# Editing a nanobody against a Dyadobacter DUF1493 protein

The target is a DUF1493 family protein from an unclassified Dyadobacter, and the sequence used may be just one domain of it. The binder is a nanobody, numbered sequentially along its chain rather than by an antibody scheme. Every structure here, and every gain, loss or tie, is a computational estimate rather than a measurement.

Target: MDLTLDSVRNFLLIKCGILPERISLQANFHKDLGMTFDEIDLLLNFVSDETSIFFSRQVKENMSDFFDLLMYIKIKEIEISYESISYSDLEISFASLEDALVKFN

Starting nanobody: DVQLQASGGGSVQAGGSLRLSCVASQNIFSITVNGWYRQVPGSQRERVALIIGSRTLYAGSVEGRFTISRDNAKNSIYLQMNNLKPEDSAVYYCRALGPDDYWGQGTQVTVSS

Predicted structure:
Amino acid sequence: MDLTLDSVRNFLLIKCGILPERISLQANFHKDLGMTFDEIDLLLNFVSDETSIFFSRQVKENMSDFFDLLMYIKIKEIEISYESISYSDLEISFASLEDALVKFN
Amino acid sequence: DVQLQASGGGSVQAGGSLRLSCVASQNIFSITVNGWYRQVPGSQRERVALIIGSRTLYAGSVEGRFTISRDNAKNSIYLQMNNLKPEDSAVYYCRALGPDDYWGQGTQVTVSS
Repeated sequence: MDLTLDSVRNFLLIKCGILPERISLQANFHKDLGMTFDEIDLLLNFVSDETSIFFSRQVKENMSDFFDLLMYIKIKEIEISYESISYSDLEISFASLEDALVKFN
Repeated sequence: DVQLQASGGGSVQAGGSLRLSCVASQNIFSITVNGWYRQVPGSQRERVALIIGSRTLYAGSVEGRFTISRDNAKNSIYLQMNNLKPEDSAVYYCRALGPDDYWGQGTQVTVSS
């Protein structure tokens, strides 16, 4: 996984004109950042290219903020890394997600 | 394949309570991230409450008033909603996110002042 916070911030600045200081884990893509679905689709295609994670149309349509994006990525990392998902692995992965939420803000 | 059925919505006056239920057709809540989301017309769905493993997380606007819970024996999750406010009015959706992403059909909550 090659995705970094700096690469996401750079993508959003260059492709969507979104200033890095407006980015927070609870910032709604549409309501708070003014992103169109086409811009959200561009972001998720960028993330897909960097992570090899597939985002179906349903997932893209329901992806509303960076918390949702990070949660989805973390769940897919567990799925890729394990033959079956265990309860304890979800708890460990969620603790890492909370750390990422703090770092985004 | 897996279906989630949300229920328990209705009309209530401000200050009232409702309990939402979500039943899965298979035992999937113990191995997924479980959540309740809500949506008003013209907006994207917003996250209200999550269960991830043993932890719960809440949106700041509902913390202290709403409680998410799970009953694995009944293949169900719940949202207890207390001290309801008009701004809580929305369609509420349950979710189970794991290898696949499952959503319920929604249940309407209307809170009148």

The starting design sits against a largely helical surface. In CDR1, V33 rests on target I75. In CDR2, L50 and L57 meet target F67, I52 meets F94, and S54 and R55 make polar contacts with E91 and E98. In CDR3, L97 lies against target M71, Y72 and I75, while P99 reaches K76, E79 and I85. The framework joins in too: R45 hydrogen-bonds to target S64, and R47 forms salt bridges with D65 and D68.

This design is the first baseline, and each trial edits the best design so far.

## Trial 1: D101Q

D101Q removes a negative charge from CDR3, and the modelled interface deteriorates. The aspartate only grazes target V59, yet with glutamine the nanobody has no reliable placement. So faint a contact does not explain the loss. The edit is dropped.

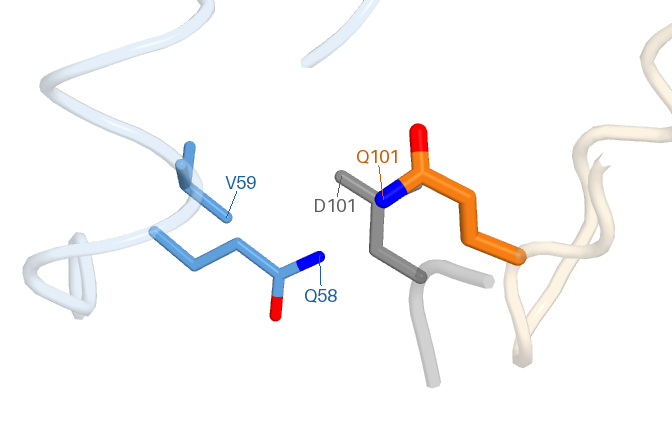
D101Q near target Q58 and V59, with the old side chain in gray, the new one in orange and target residues in blue. These views use one predicted model apiece and draw its polar contacts as dashes; the text follows the consensus of the predictions, so the two can differ.

## Trial 2: T32R and G53R

T32R in CDR1 and G53R in CDR2 together bring a predicted loss. T32 lightly brushes target L90, and G53 does the same to Y87 and E91. Arginine might seem suited to this acidic neighborhood, but the variant finds no dependable binding position. The added bulk may be hard to fit at either site. Neither edit is kept.

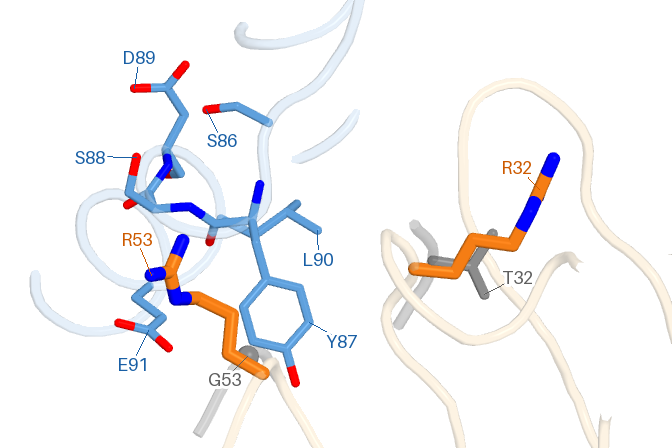
T32R and G53R laid onto the earlier pose, beside target residues S86 through E91.

## Trial 3: S30Q and L50S

With S30Q in CDR1 and L50S in CDR2, the modelled interface improves. Position 30 skims target Y87 before and after, and the smaller serine at 50 still meets target F67. The new contacts appear elsewhere: binder V33 reaches F67, and framework Y37 settles against target D68 with a hydrogen bond.

Trimming the leucine may let this face of the nanobody sit closer, although the paired edits cannot be credited separately. Both enter the baseline.

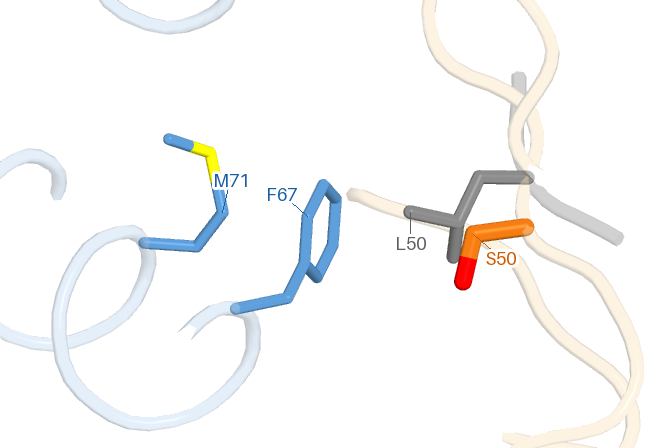
L50S with target F67 and M71.

## Trial 4: G53R and R95S

Combining G53R in CDR2 with R95S in CDR3 gives a large predicted loss. In the baseline, G53 is at the fringe of target E91, and R95 forms a salt bridge with target D68. The variant cannot be placed with confidence. Losing that charge pair is a plausible cause, but so is crowding from the new arginine. Both edits are discarded.

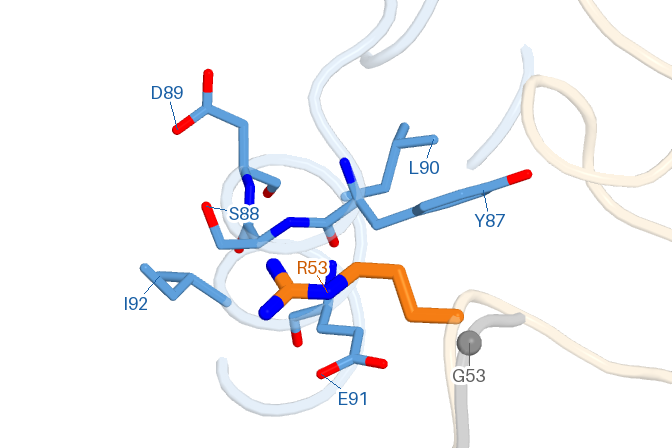
G53R laid onto the earlier pose, near target residues Y87 through I92.

## Trial 5: L97I

L97I, in CDR3, is predicted to destabilize the complex severely. The binder's leucine nestles against target Y72 and I75, whereas the isoleucine variant has no convincing pose. The two side chains are equally large and similarly greasy, but isoleucine branches closer to the backbone, which suggests that this site is sensitive to shape. Leucine stays.

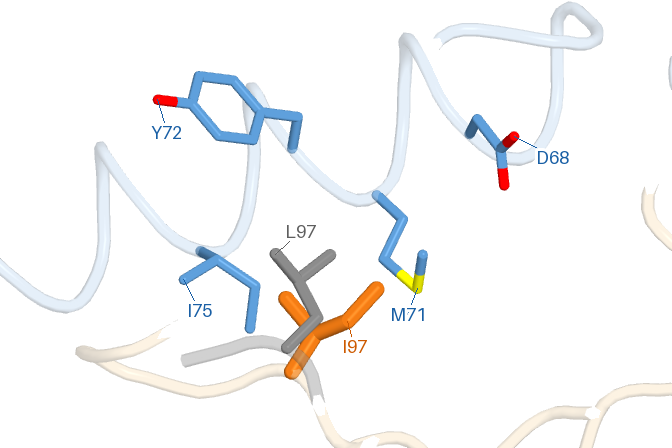
L97I with target D68, M71, Y72 and I75.

## Trial 6: S50D

The modelled interface deteriorates sharply with S50D in CDR2. Serine lies against target F67, and aspartate leaves the nanobody without a trustworthy placement. A carboxylate is probably costly to bury against an aromatic ring, especially with acidic target D68 next door. The baseline keeps its serine.

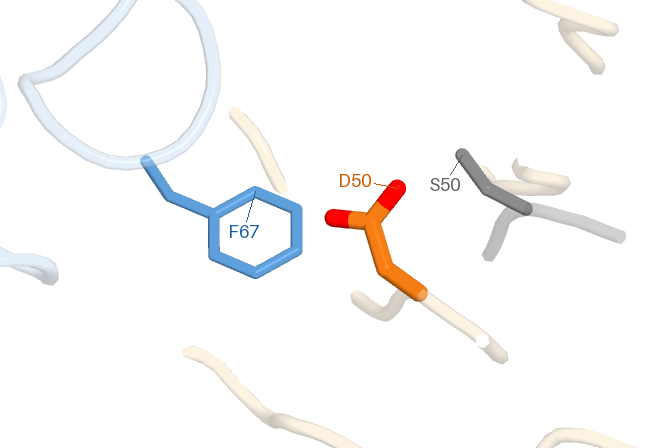
S50D beside target F67.

## Trial 7: G98S

G98S adds a small side chain to CDR3, and the result is a predicted loss. Both residues make only glancing contact with target I75. Binder V33 picks up a contact with I75, while L57 loses one with target Q26. That exchange does not clearly explain the outcome, and the loop may depend on glycine's backbone freedom. The edit is left behind.

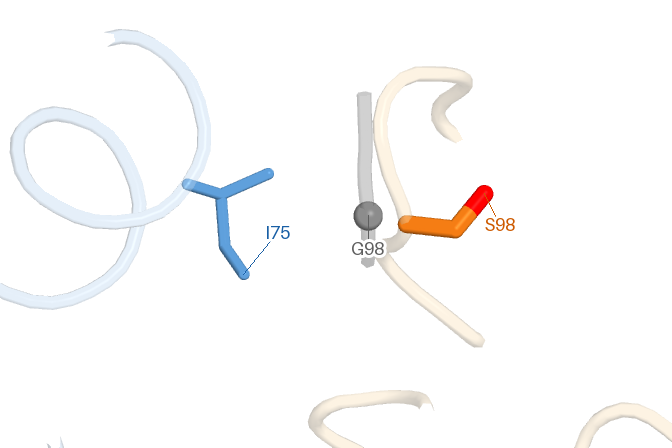
G98S near target I75, with the old binder laid onto the new pose.

## Trial 8: L97H and D101K

L97H and D101K, both in CDR3, produce a steep predicted loss. Histidine puts a polar ring where leucine meets target Y72 and I75, and lysine reverses the charge of a residue with no consistent target contact. No credible pose emerges. Other edits at each position have already lost on their own, so either could be responsible. Neither is retained.

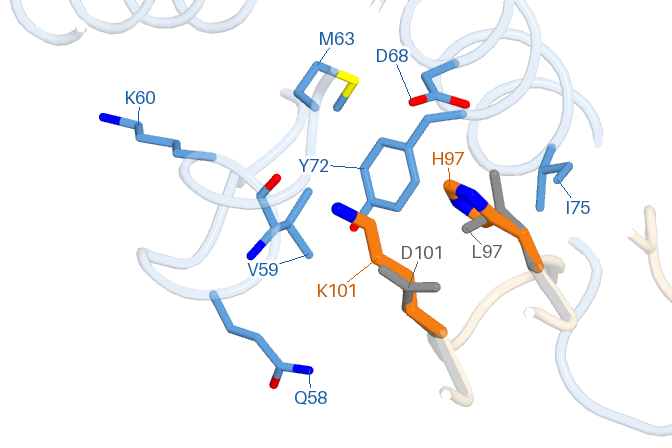
L97H and D101K laid onto the earlier pose, with target residues including V59, D68, Y72 and I75.

## Trial 9: G53N and S54L

The neighboring CDR2 edits G53N and S54L leave the modelled interface essentially unchanged. Glycine hardly reaches target E91, whereas asparagine leans on F94 and hydrogen-bonds to E98. Position 54, however, gives up its backbone hydrogen bond to E91, and the leucine finds no lasting partner.

Elsewhere, binder E46 meets target K31 and binder L97 meets M71. The gains and the lost bond may roughly cancel, and the baseline stands.

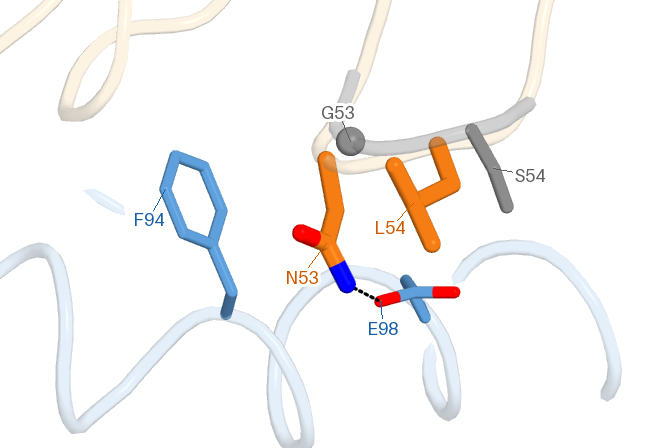
G53N and S54L with target F94 and E98, the old binder laid onto the new pose.

## Trial 10: Q30S and L97K

Q30S restores the original CDR1 serine while L97K puts a charge in CDR3, and the pair is predicted to destabilize the complex greatly. Q30 has only a faint contact with target Y87, whereas binder L97 sits firmly against Y72 and I75. The variant's placement is uncertain. Lysine on that hydrophobic patch is the likelier culprit, given the earlier results at 97, though it is not tested alone. Both edits are dropped.

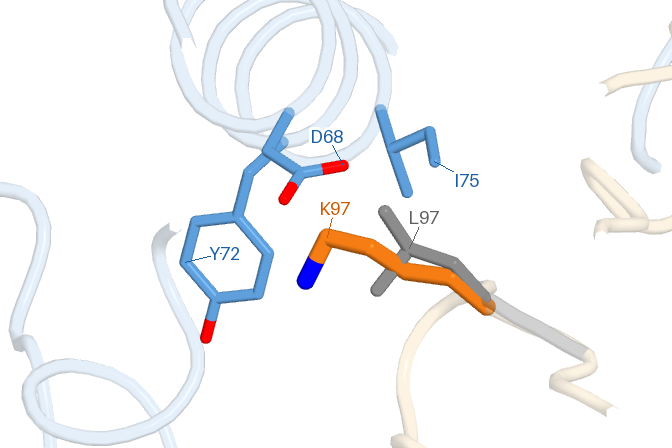
L97K laid onto the earlier pose, with target D68, Y72 and I75.

## Trial 11: I31F and Y58K

I31F in CDR1 and Y58K in CDR2 yield neither a clear predicted gain nor a loss. Isoleucine only brushes target I85 and Y87, while phenylalanine makes fuller contact with the Y87 ring. Meanwhile, position 58 goes from a backbone hydrogen bond with target Q26 to a marginal touch. Better aromatic contact may be offsetting the missing bond. The baseline is unchanged.

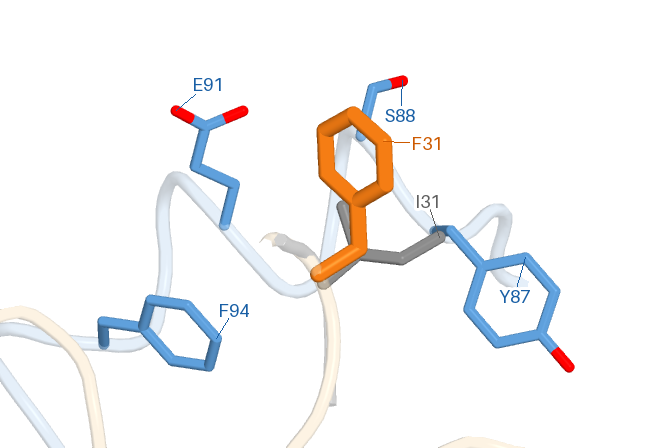
I31F with target Y87, S88, E91 and F94, the old binder laid onto the new pose.

## Trial 12: L57D

L57D, in CDR2, is predicted to stabilize the complex. Leucine lies against target L25, Q26 and F67. Aspartate lets go of L25, keeps the other contacts and adds a hydrogen bond to Q26. In the framework, E46 gains contact with target K31 and R47 gains a backbone hydrogen bond to S64, although V33 in CDR1 loses F67.

Aspartate probably suits this site better than position 50 because it has a polar partner here. L57D joins the baseline.

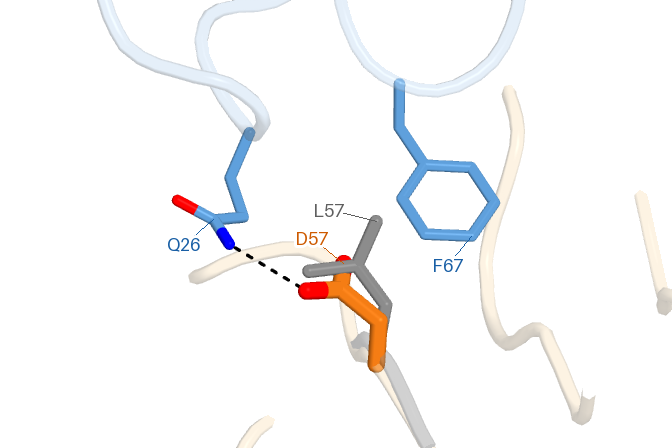
L57D with target Q26 and F67, the old binder laid onto the new pose.

## Trial 13: G53P

G53P stiffens CDR2, and the modelled interface holds about level. Glycine sits at the edge of target F94 and E98, while the proline ring rests on F94. Binder S54 gains a hydrogen bond to E98, but binder I52 loses contact with the target's L97. Position 53 seems to tolerate a compact side chain without clear benefit, and the edit is not adopted.

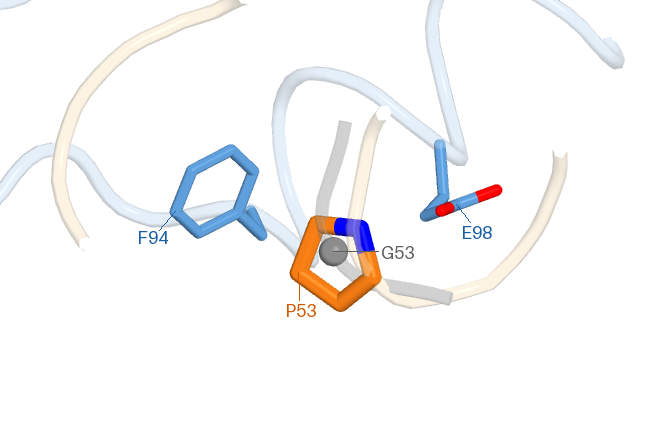
G53P beside target F94 and E98.

## Trial 14: G98I

A predicted loss follows G98I in CDR3. Glycine scarcely meets target I75, whereas isoleucine reaches Y87. Binder I52 also gains contacts with target F67 and M71, and P99 with I75. These additions do not account for a worse result. As with serine, replacing glycine may strain the loop, and G98 remains.

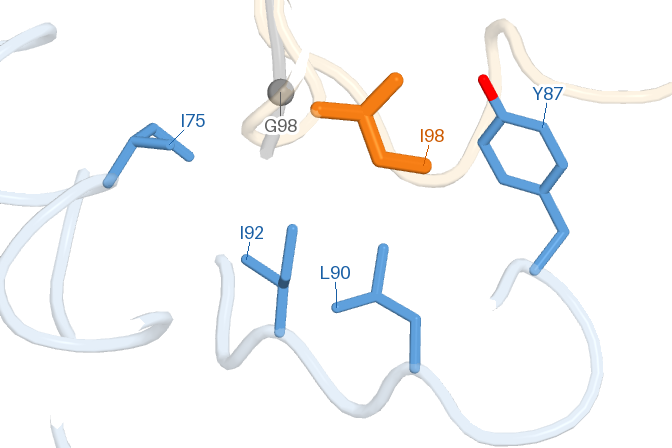
G98I among target I75, Y87, L90 and I92.

## Trial 15: Y58Q and P99N

With Y58Q in CDR2 and P99N in CDR3, the modelled interface deteriorates. Position 58 stays at the margin of target Q26. Proline fits against target E79, Y87 and L90, but asparagine manages only loose contacts with K76, E79 and E83 through I85.

Binder R47 gains contact with target D68, R55 trades L101 for a salt bridge with E98, and D57 sits less snugly on Q26. Losing proline's rigid, nonpolar ring is a reasonable explanation, though the edits are not separated. Neither is carried forward.

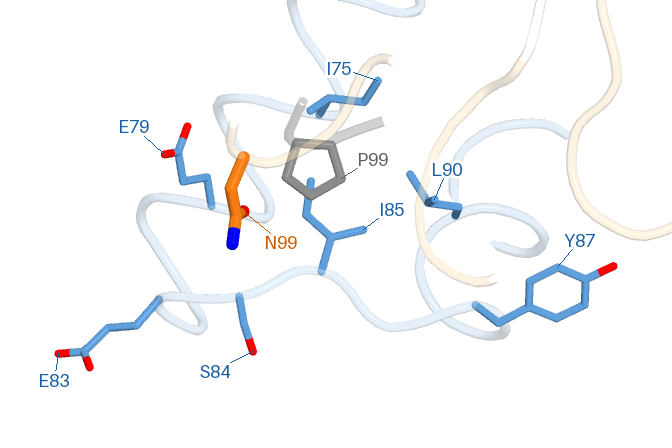
P99N with target residues including E79, I85, Y87 and L90.

## Trial 16: Y58L and G98S

Y58L in CDR2 and G98S in CDR3 are together predicted to destabilize the complex. Before and after, position 58 only grazes target Q26 and position 98 only grazes I75. Binder R55 loses its contact with target L101. G98S lost alone on the previous baseline, so it may be enough to explain this result. Both edits are set aside.

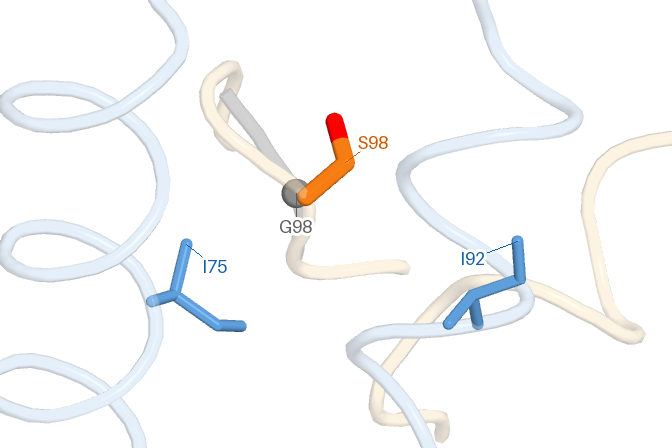
G98S near target I75 and I92.

## Trial 17: S54N

S54N, in CDR2, makes no appreciable predicted difference. Serine and asparagine both hover at the edge of target E98, so exchanging these small polar side chains probably changes little. Serine stays.

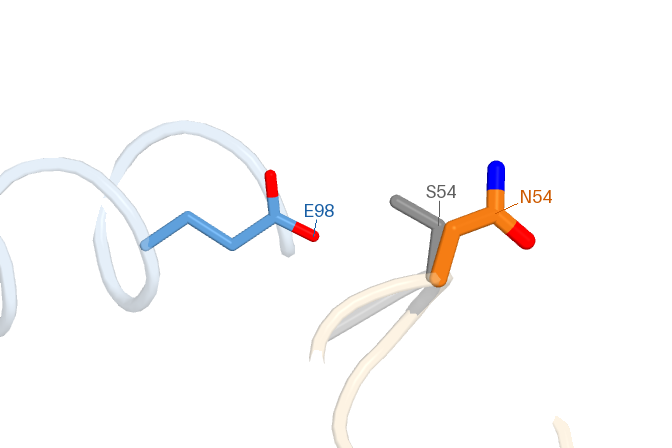
S54N beside target E98.

## Trial 18: S50A and R55Q

The CDR2 edits S50A and R55Q bring a large predicted loss. Alanine keeps serine's contact with target F67, and binder V33 regains F67 as well. Arginine at 55 lies along target L101, while the shorter glutamine meets F94 instead.

Losing arginine's reach and positive charge near acidic target E98 may matter, as may losing the serine hydroxyl. The contacts do not settle which, and neither edit is kept.

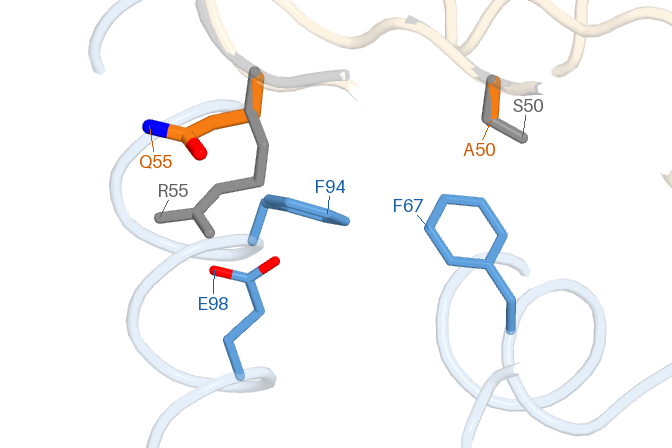
S50A and R55Q with target F67, F94 and E98, the old binder laid onto the new pose.

## The final design

The best design comes from trial 12 and carries S30Q, L50S and L57D. It represents a large predicted gain over the start, although its modelled interface is only moderately confident.

Final nanobody: DVQLQASGGGSVQAGGSLRLSCVASQNIFQITVNGWYRQVPGSQRERVASIIGSRTDYAGSVEGRFTISRDNAKNSIYLQMNNLKPEDSAVYYCRALGPDDYWGQGTQVTVSS

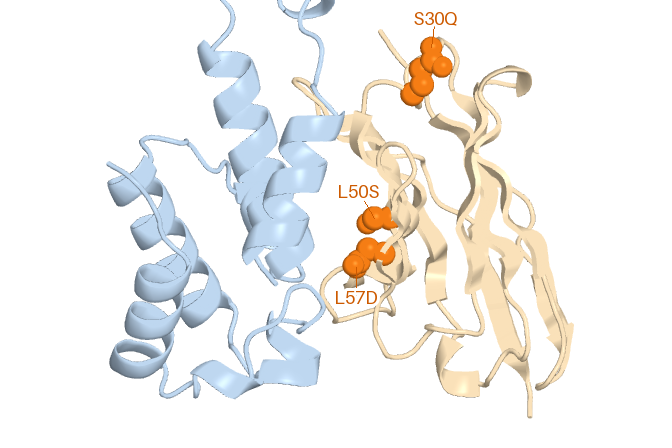
The final complex, with the target in pale blue, the binder in pale orange and the side chains that differ from the start as orange spheres.

## What this target wants

The predictions favor a close hydrophobic fit from CDR3: leucine at 97 against target Y72 and I75, glycine at 98, and probably proline at 99 against E79, Y87 and L90. Binder V33 on target M71, and I52 on target F94 and L97, extend that nonpolar contact.

Around target F67, the favored design has a small, neutral serine at 50 and an aspartate at 57 that hydrogen-bonds to Q26. The target's acidic residues are met by binder R47 at D65 and by R95 and Y37 at D68, while R55 lies along L101. Binder E46 pairs with target K31, though the like charge of binder R38 is also close by.

The predictions argue against replacing binder L97 even with isoleucine, adding a side chain at 98, placing aspartate at 50, or swapping D101 for glutamine. Variants that remove R55 or R95, or put arginine at 53, also fare poorly, but only as paired edits. Positions 53 and 54 appear to tolerate modest changes, where extra contacts alone bring no predicted gain.